User: The target is the sensor of ECF-type sigma factor from unclassified Bacteroidota.

Target sequence: MKNSLLILFILLIASHEINAQPGKPTRERIESMKIGFLTERLNLNPEEAKVFWPVYNQFQNELNDVRKNRKENMRDAAENFDDMSDSDAEKFVDEELVFRQKELDIQKKYHPQLKKVLPAKKVARLYRAEEDFKRKLLEMIRERRDGMQQGPPMRKKP

Starting minibinder sequence: MTIKELEEKGEKYSGYRGFLLYMLITIFRSDMSDEDYKDILDTALSMNEKEAKKMINILLEVEAV

Modelled complex:
């Protein structure tokens, strides 16, 4: 069944045109995919799952507040990219450092709580899995392009 | 084209296309292998403004999760 989750991820990403219409936001779809991905990667037994998810969800809720603010700042930068002065660009770069510090502070706050509900090896696995999930989403974007472009062979050899 | 050449081409873009290339070069670079990064850069360089705006929104959600 391992390929079923990959197929589901691809189908959810490929439906981003549906997000331009009424329906579930892209963030909720990505969050659902992340939960499935973590469930598989952590191989939690029922007792671990019962105590892990409440802590993880609280951790993610605090991160969401910081990430929402960054997302709004980045969207504004995208809309005004051509009009950014050097001063605007400097502020944007400085705000990215502030954002990274806030995320690290939250992670440090929750790290000991995660260690209380998971063995240390599974905490390490969690952090690896979160990085791997981001890479998988980016790979799905690449694979969607290849699937949509059914043109002549382009000699694409990695 | 090399990764460096693709990056230099993207730095000349404006609008949403320009910001998309900025995100890939600066924010997402370390999350990808060279092979995946090169393919995504090549794809992004071919996008129009509407496609780039959609991709920016997807990438922002990836960063927020």
């Amino acid at each position: 069944m391992k390929n079923s989750l990959l197929i589901l991820f691809i189908l959810l990403i490929a439906s981003h045109e549906i997000n331009a219409q009424p329906g579930k936001p892209t963030r909720e779809r990505i969050e659902s995919m992340k939960i499935g991905f973590l469930t598989e990667r952590l191989n939690l037994n029922p007792e671990e799952a019962k105590v892990f998810w409440p802590v993880y969800n609280q951790f993610q809720n605090e991160l969401n507040d910081v990430r929402k603010n960054r997302k709004e700042n980045m969207r504004d930068a995208a809309e005004n990219f051509d009009d950014m002065s050097d001063s605007d660009a400097e502020k944007f770069v400085d705000e990215e450092l502030v954002f990274r510090q806030k995320e690290l502070d939250i992670q440090k706050k929750y790290h000991p709580q995660l260690k209380k509900v998971l063995p240390a090896k599974k905490v390490a696995r969690l952090y690896r899995a979160e990085e791997d999930f981001k890479r998988k989403l980016l790979e799905m974007i690449r694979e969607r392009r290849d699937g949509m472009q059914q043109g002549p062979p382009m000699r694409k050899k990695p | 084209m090399t990764i460096k050449e693709l990056e230099e081409k993207g730095e000349k873009y404006s609008g949403y296309r320009g910001f998309l290339l900025y995100m890939l070069i600066t924010i997402f670079r370390s999350d990808m292998s060279d092979e995946d990064y090169k393919d995504i850069l090549d794809t992004a360089l071919s996008m129009n403004e509407k496609e780039a705006k959609k991709m920016i929104n997807i990438l922002l959600e990836v960063e927020a999760v």

Every structure and binding outcome discussed here is a computational prediction, not a measurement. What does the binder replacement D42E do?

Reply: D42E is predicted to bind about as well as the start, which remains the running best. D42, in helix 3, only grazes the target's R145, and the longer glutamate keeps the charge but finds no lasting partner, so little seems to be at stake.

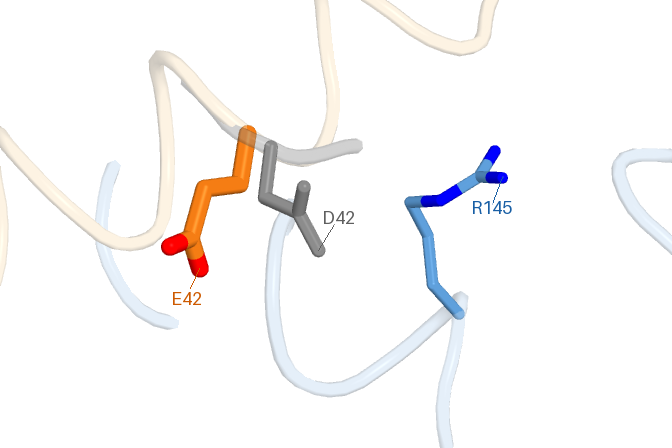
D42E is shown near target R145, with the old side chain gray, the new one orange and target residues blue. Throughout, dashed lines are the polar contacts of just the one model drawn; the text counts only contacts that most of the models share.

User: What about F19V?

Reply: F19V is expected to be a far weaker binder. In helix 2, F19 rests against the target's M74, A77, A78, F81 and F92. Valine is probably too small to cover this hydrophobic patch, and the mutant cannot be placed reliably on the target.

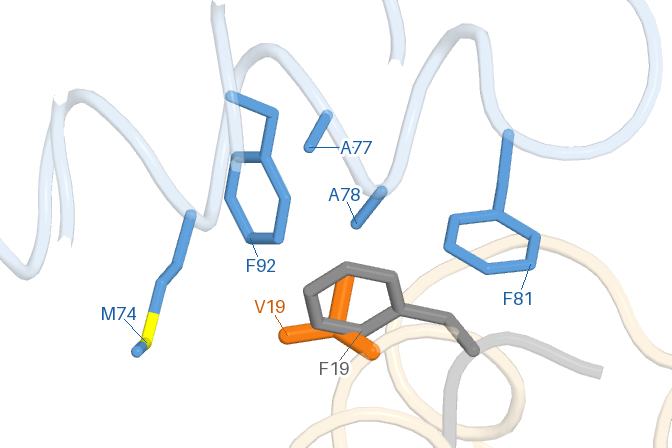
F19V is shown with target M74, A77, A78, F81 and F92.

User: How does Y13A/I40S fare?

Reply: Y13A/I40S comes out ahead in the prediction and becomes the running best, so both replacements carry forward. Loop position 13 brushes target F81 before and after. In helix 3, I40 lies against target L138, whereas the small, polar S40 sits loosely by target F9, L12 and I13 in a shifted pose.

Binder Y22 trades target F92 for A89 and V93, hydrogen bonding to the A89 backbone, and binder F28 leaves target K134 and L138. The gain may come from this rearrangement, and neither replacement can be credited alone.

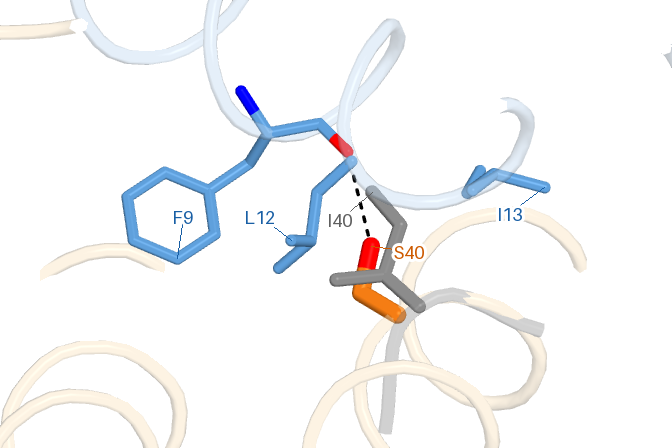
I40S is shown with target F9, L12 and I13, the old binder overlaid on the new pose.

User: What happens with I27D?

Reply: The predicted effect of I27D is strongly negative. In the running best, I27 of helix 2 contacts target V93 and E96, and its backbone hydrogen bonds to target R100. The mutant has no dependable pose, plausibly because burying a charge in place of a hydrophobic side chain is costly.

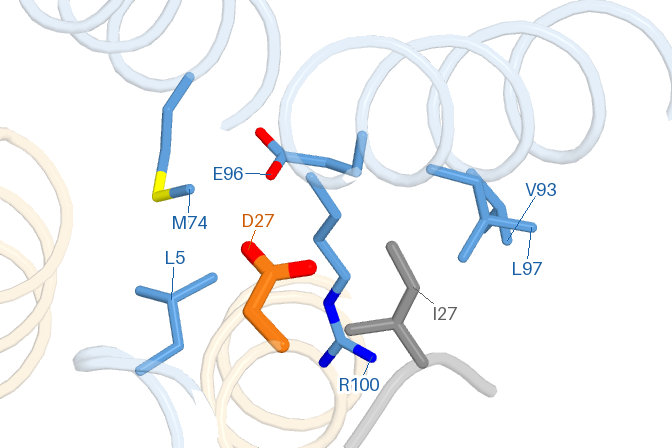
I27D is overlaid on the earlier pose, with target residues including V93, E96 and R100.

User: And D31S?

Reply: D31S is predicted to bind worse. D31, in helix 2, touches target L6 and forms a salt bridge with target R100. Neutral serine holds neither, and as the binder moves, its L24 loses target F9. The missing charge pair is a likely cause.

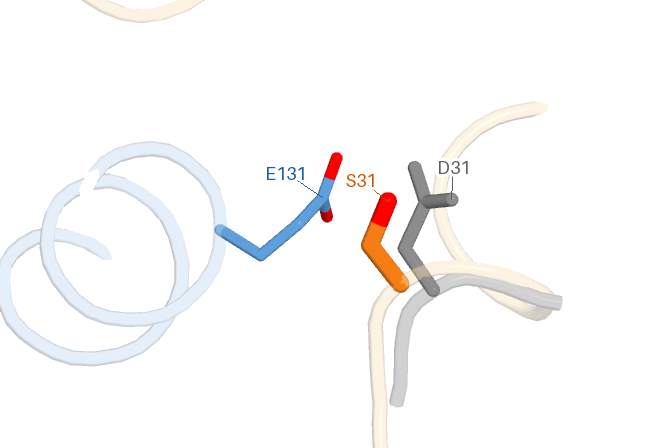
D31S is shown with target E131, the old binder overlaid on the new pose.

User: What does L24V/D31G do?

Reply: L24V/D31G comes out behind in the prediction. Both helix 2 positions lose their partners: the shorter V24 no longer holds target F9, and G31 gives up target L6 and R100. The pose changes, separating binder M23, F28 and M55 from target F92, L5 and L12, respectively. Glycine may also loosen the helix, but each replacement's share is unknown.

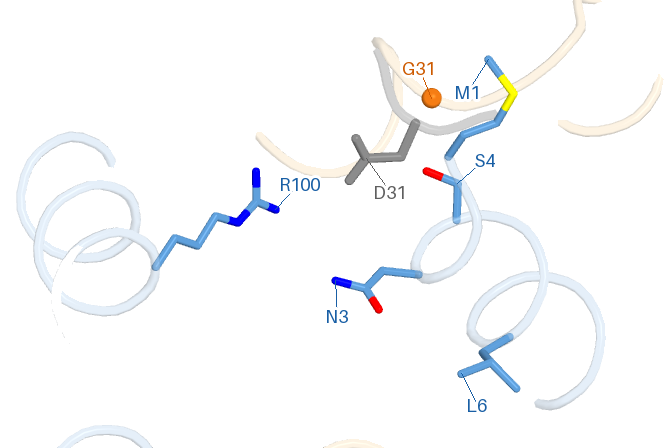
D31G is shown with target residues including L6 and R100.

User: How about I27D/I58L?

Reply: I27D/I58L is computed to be highly unfavorable. No reliable pose emerges to preserve binder I27's contacts with target V93, E96 and R100. I27D alone has a similarly large effect, so this says little about leucine at position 58 in helix 4, where isoleucine only skims target L138.

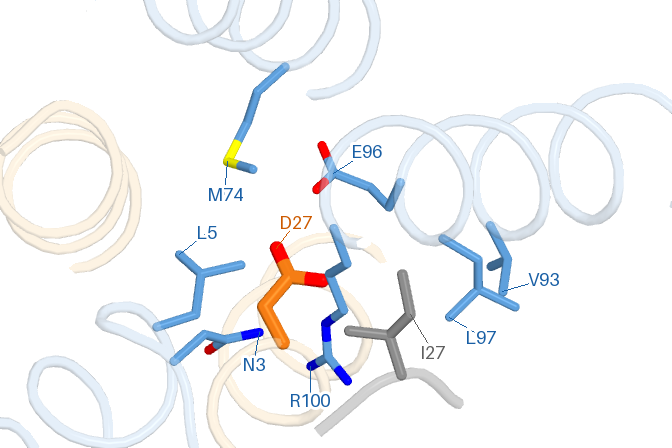
I27D is overlaid on the earlier pose, with target residues including V93, E96, L97 and R100.

User: What is the outcome for G18K?

Reply: G18K is expected to be a weaker binder. G18, in helix 2, hardly reaches target F81, while lysine lies against it and forms a salt bridge with target D82. Binder S14 also gains a hydrogen bond to that aspartate, and in the altered pose binder Y22 swaps target A89 and V93 for F92. The new contacts look useful and do not readily explain the result.

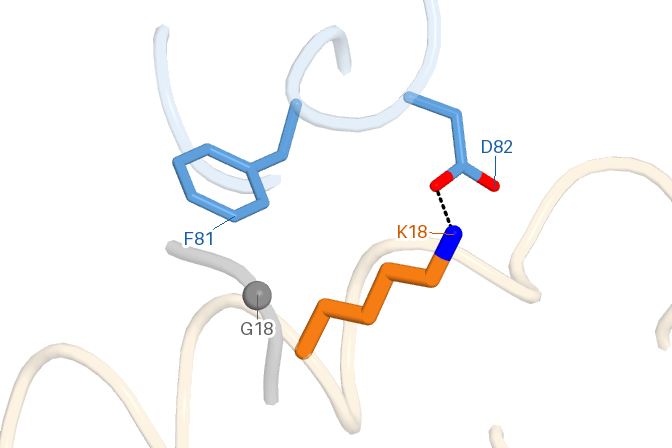
G18K is shown with target F81 and D82.

User: And L60V?

Reply: For L60V, the predicted effect is negative. L60, in helix 4, meets target K71 and M74. Valine keeps both and adds target R75, which also pairs with binder E61. However, the binder shifts, and its L24, F28 and M55 lose target F9, L5 and L12. Those losses, or valine's lower helix propensity, may outweigh the gains.

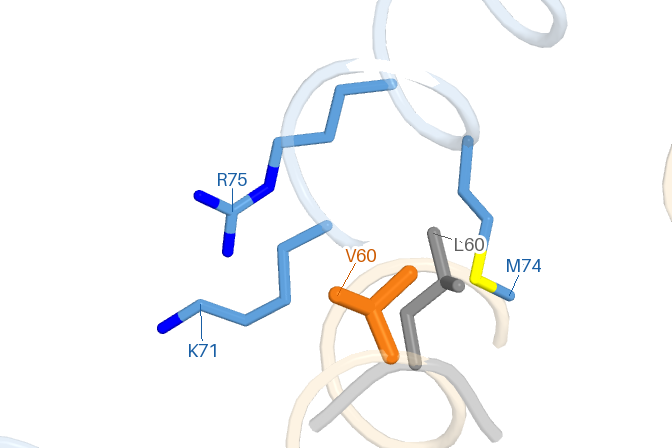
L60V is shown with target K71, M74 and R75.

User: What about L20K?

Reply: L20K is computed to be unfavorable. L20, in helix 2, has only a marginal contact with target F9, and lysine has no stable partner. Binder M55 and I58 gain target I141, but binder Y22, L24 and F28 lose target A89, F9 and L5. A charge here may disturb how this largely hydrophobic helix sits.

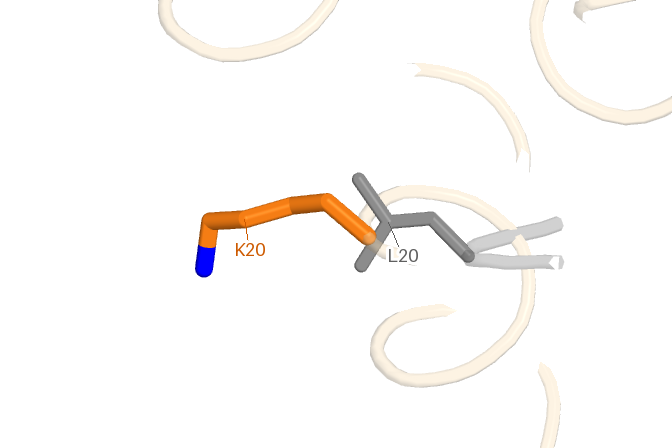
L20K is shown with no target residue close enough to draw.

User: How does F19A/I27K compare?

Reply: F19A/I27K falls far behind the running best in the prediction. Alanine removes the ring that meets target A77, A78, F81 and F92, while lysine puts a charge where isoleucine meets target V93 and E96. The mutant's placement is uncertain, and either helix 2 replacement, or both, could be responsible.

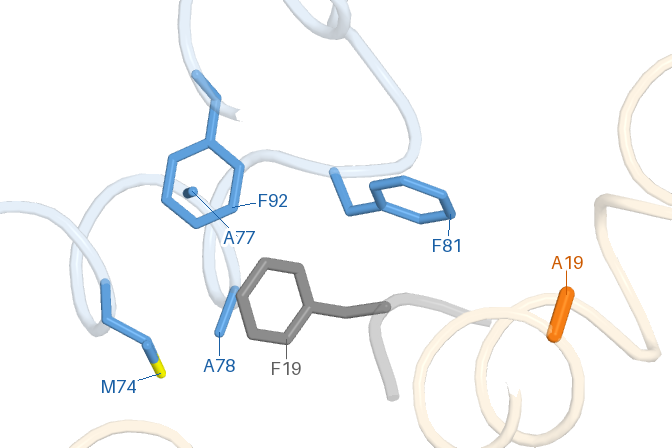
F19A is overlaid on the earlier pose, with target M74, A77, A78, F81 and F92.

User: What does F28D do?

Reply: F28D is predicted to bind much worse. F28, in helix 2, nestles against target L5 and F9, hydrophobic partners that presumably suit a carboxylate poorly. D28 makes no persistent contact, and although binder L24 gains target L8 in the new pose, binder Y22 loses target A89 and V93.

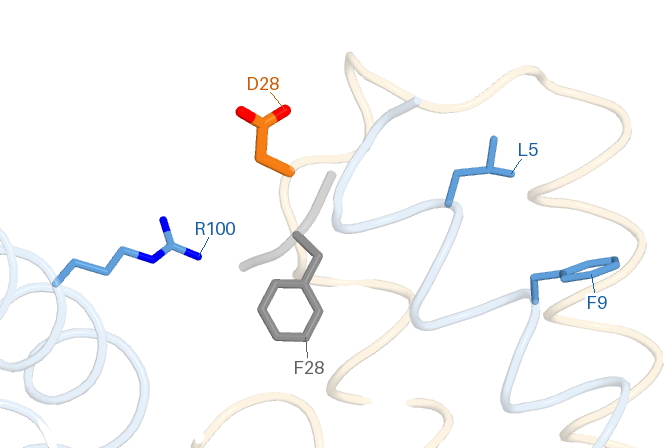
F28D is shown with target L5, F9 and R100.

User: And F28L?

Reply: F28L is expected to be a weaker binder, though the drop is smaller than for F28D. Leucine leaves target L5 and F9 and only brushes target K134 and L138. The binder resettles, its M55 gaining target I141 while its L24 and I27 lose target F9 and V93. Together, the two mutants suggest that hydrophobicity helps here and that the ring's size or shape matters too.

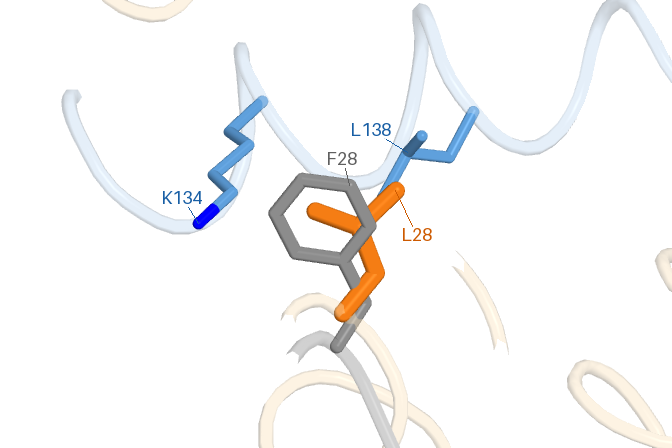
F28L is shown with target K134 and L138, the old binder overlaid on the new pose.

User: What happens with I27D/F28L?

Reply: I27D/F28L has a large negative predicted effect. It alters neighboring helix 2 side chains that contact target V93 and E96, and L5 and F9, and no trustworthy pose results. Each replacement is computed to be unfavorable alone, and pairing them brings no apparent compensation.

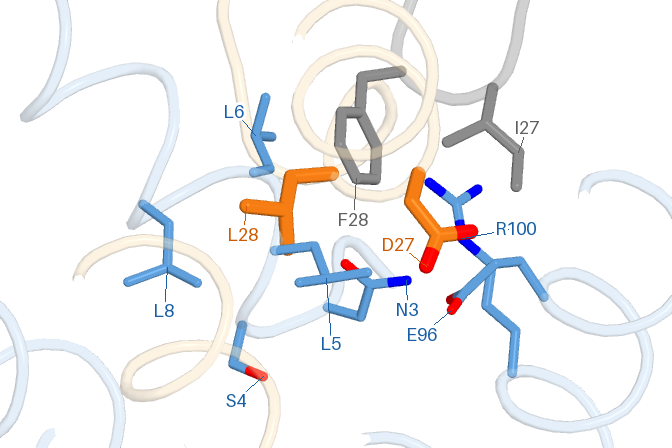
I27D/F28L is overlaid on the earlier pose, with target residues including L5, E96 and R100.

User: How about D36L?

Reply: D36L is predicted to bind better and carries forward into the running best. D36, in helix 3, lies against target I13, whereas leucine settles against target L138, E139 and R142. The pose returns to one like that of the start: binder Y22 leaves target A89 and V93 for F92, and binder I27 and F28 regain target M74 and K134.

In the starting design, D36 forms a salt bridge with target R142 but also sits near the negative E139. Leucine probably suits this spot because it avoids that repulsion and can cover L138 and the aliphatic stems of the two charged residues.

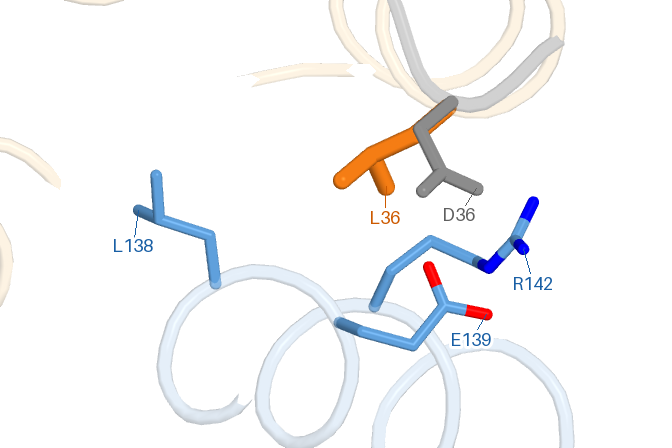
D36L is shown with target L138, E139 and R142, the old binder overlaid on the new pose.

User: What does L36Y do?

Reply: L36Y comes out behind in the prediction, so leucine stays. Tyrosine leaves target L138, E139 and R142 for L5 and F9, hydrogen bonding to the F9 backbone. Binder Y22, I27 and F28 lose target F92, M74 and K134. The bulkier ring may not fit the site that leucine occupies.

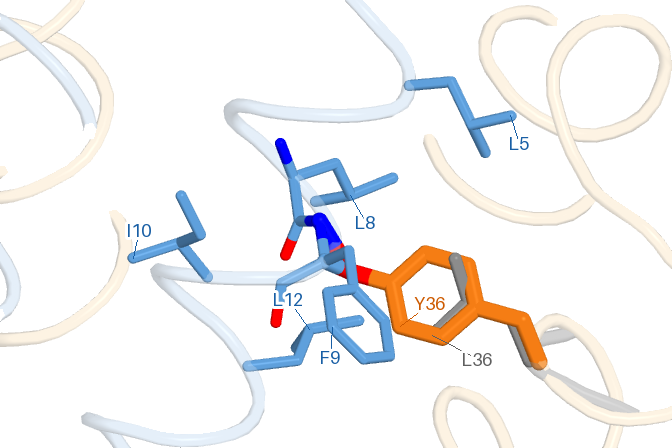
L36Y is shown with target residues including L5 and F9, the old binder overlaid on the new pose.

User: Which design is best overall?

Reply: Y13A/D36L/I40S, which is predicted to bind far better than the start and has a confidently modelled interface.

Its sequence: MTIKELEEKGEKASGYRGFLLYMLITIFRSDMSDELYKDSLDTALSMNEKEAKKMINILLEVEAV

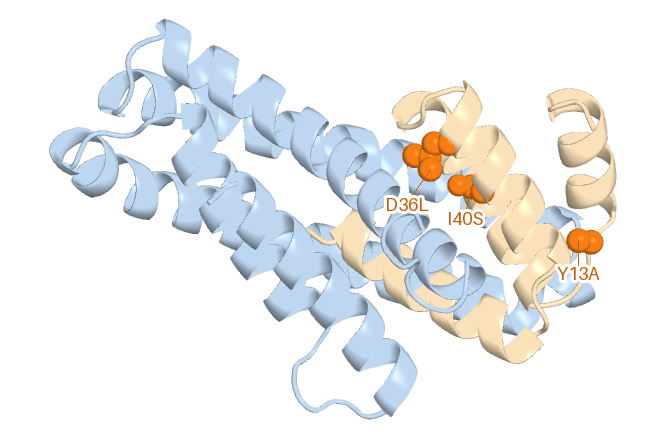
The whole complex is shown with the target pale blue, the binder pale orange and the Y13A/D36L/I40S side chains as orange spheres.

User: What does this target want from a binder?

Reply: The predictions favor a hydrophobic face on binder helix 2: a large aromatic F19 against target M74, A77, A78, F81 and F92, a nonpolar I27 against target M74, and an aromatic F28 against target K134 and L138. They also favor an acidic D31, which pairs with target K134 in the best design, and leucine over aspartate or tyrosine at binder position 36. The small A13 and S40 are supported only as a pair.

In helix 4, leucine is preferred to valine at position 60, beside target K71, M74 and R75. Binder E61 forms a modelled salt bridge with target K71, as does E63 with target R70 and K134, though no mutant tests either glutamate.

The predictions argue against shrinking binder F19 or F28, putting aspartate at 27 or 28, putting lysine at 18 or 20, and removing the charge at 31. They also favor judging the interface as a whole, since a new local contact can come with a shifted pose and losses elsewhere.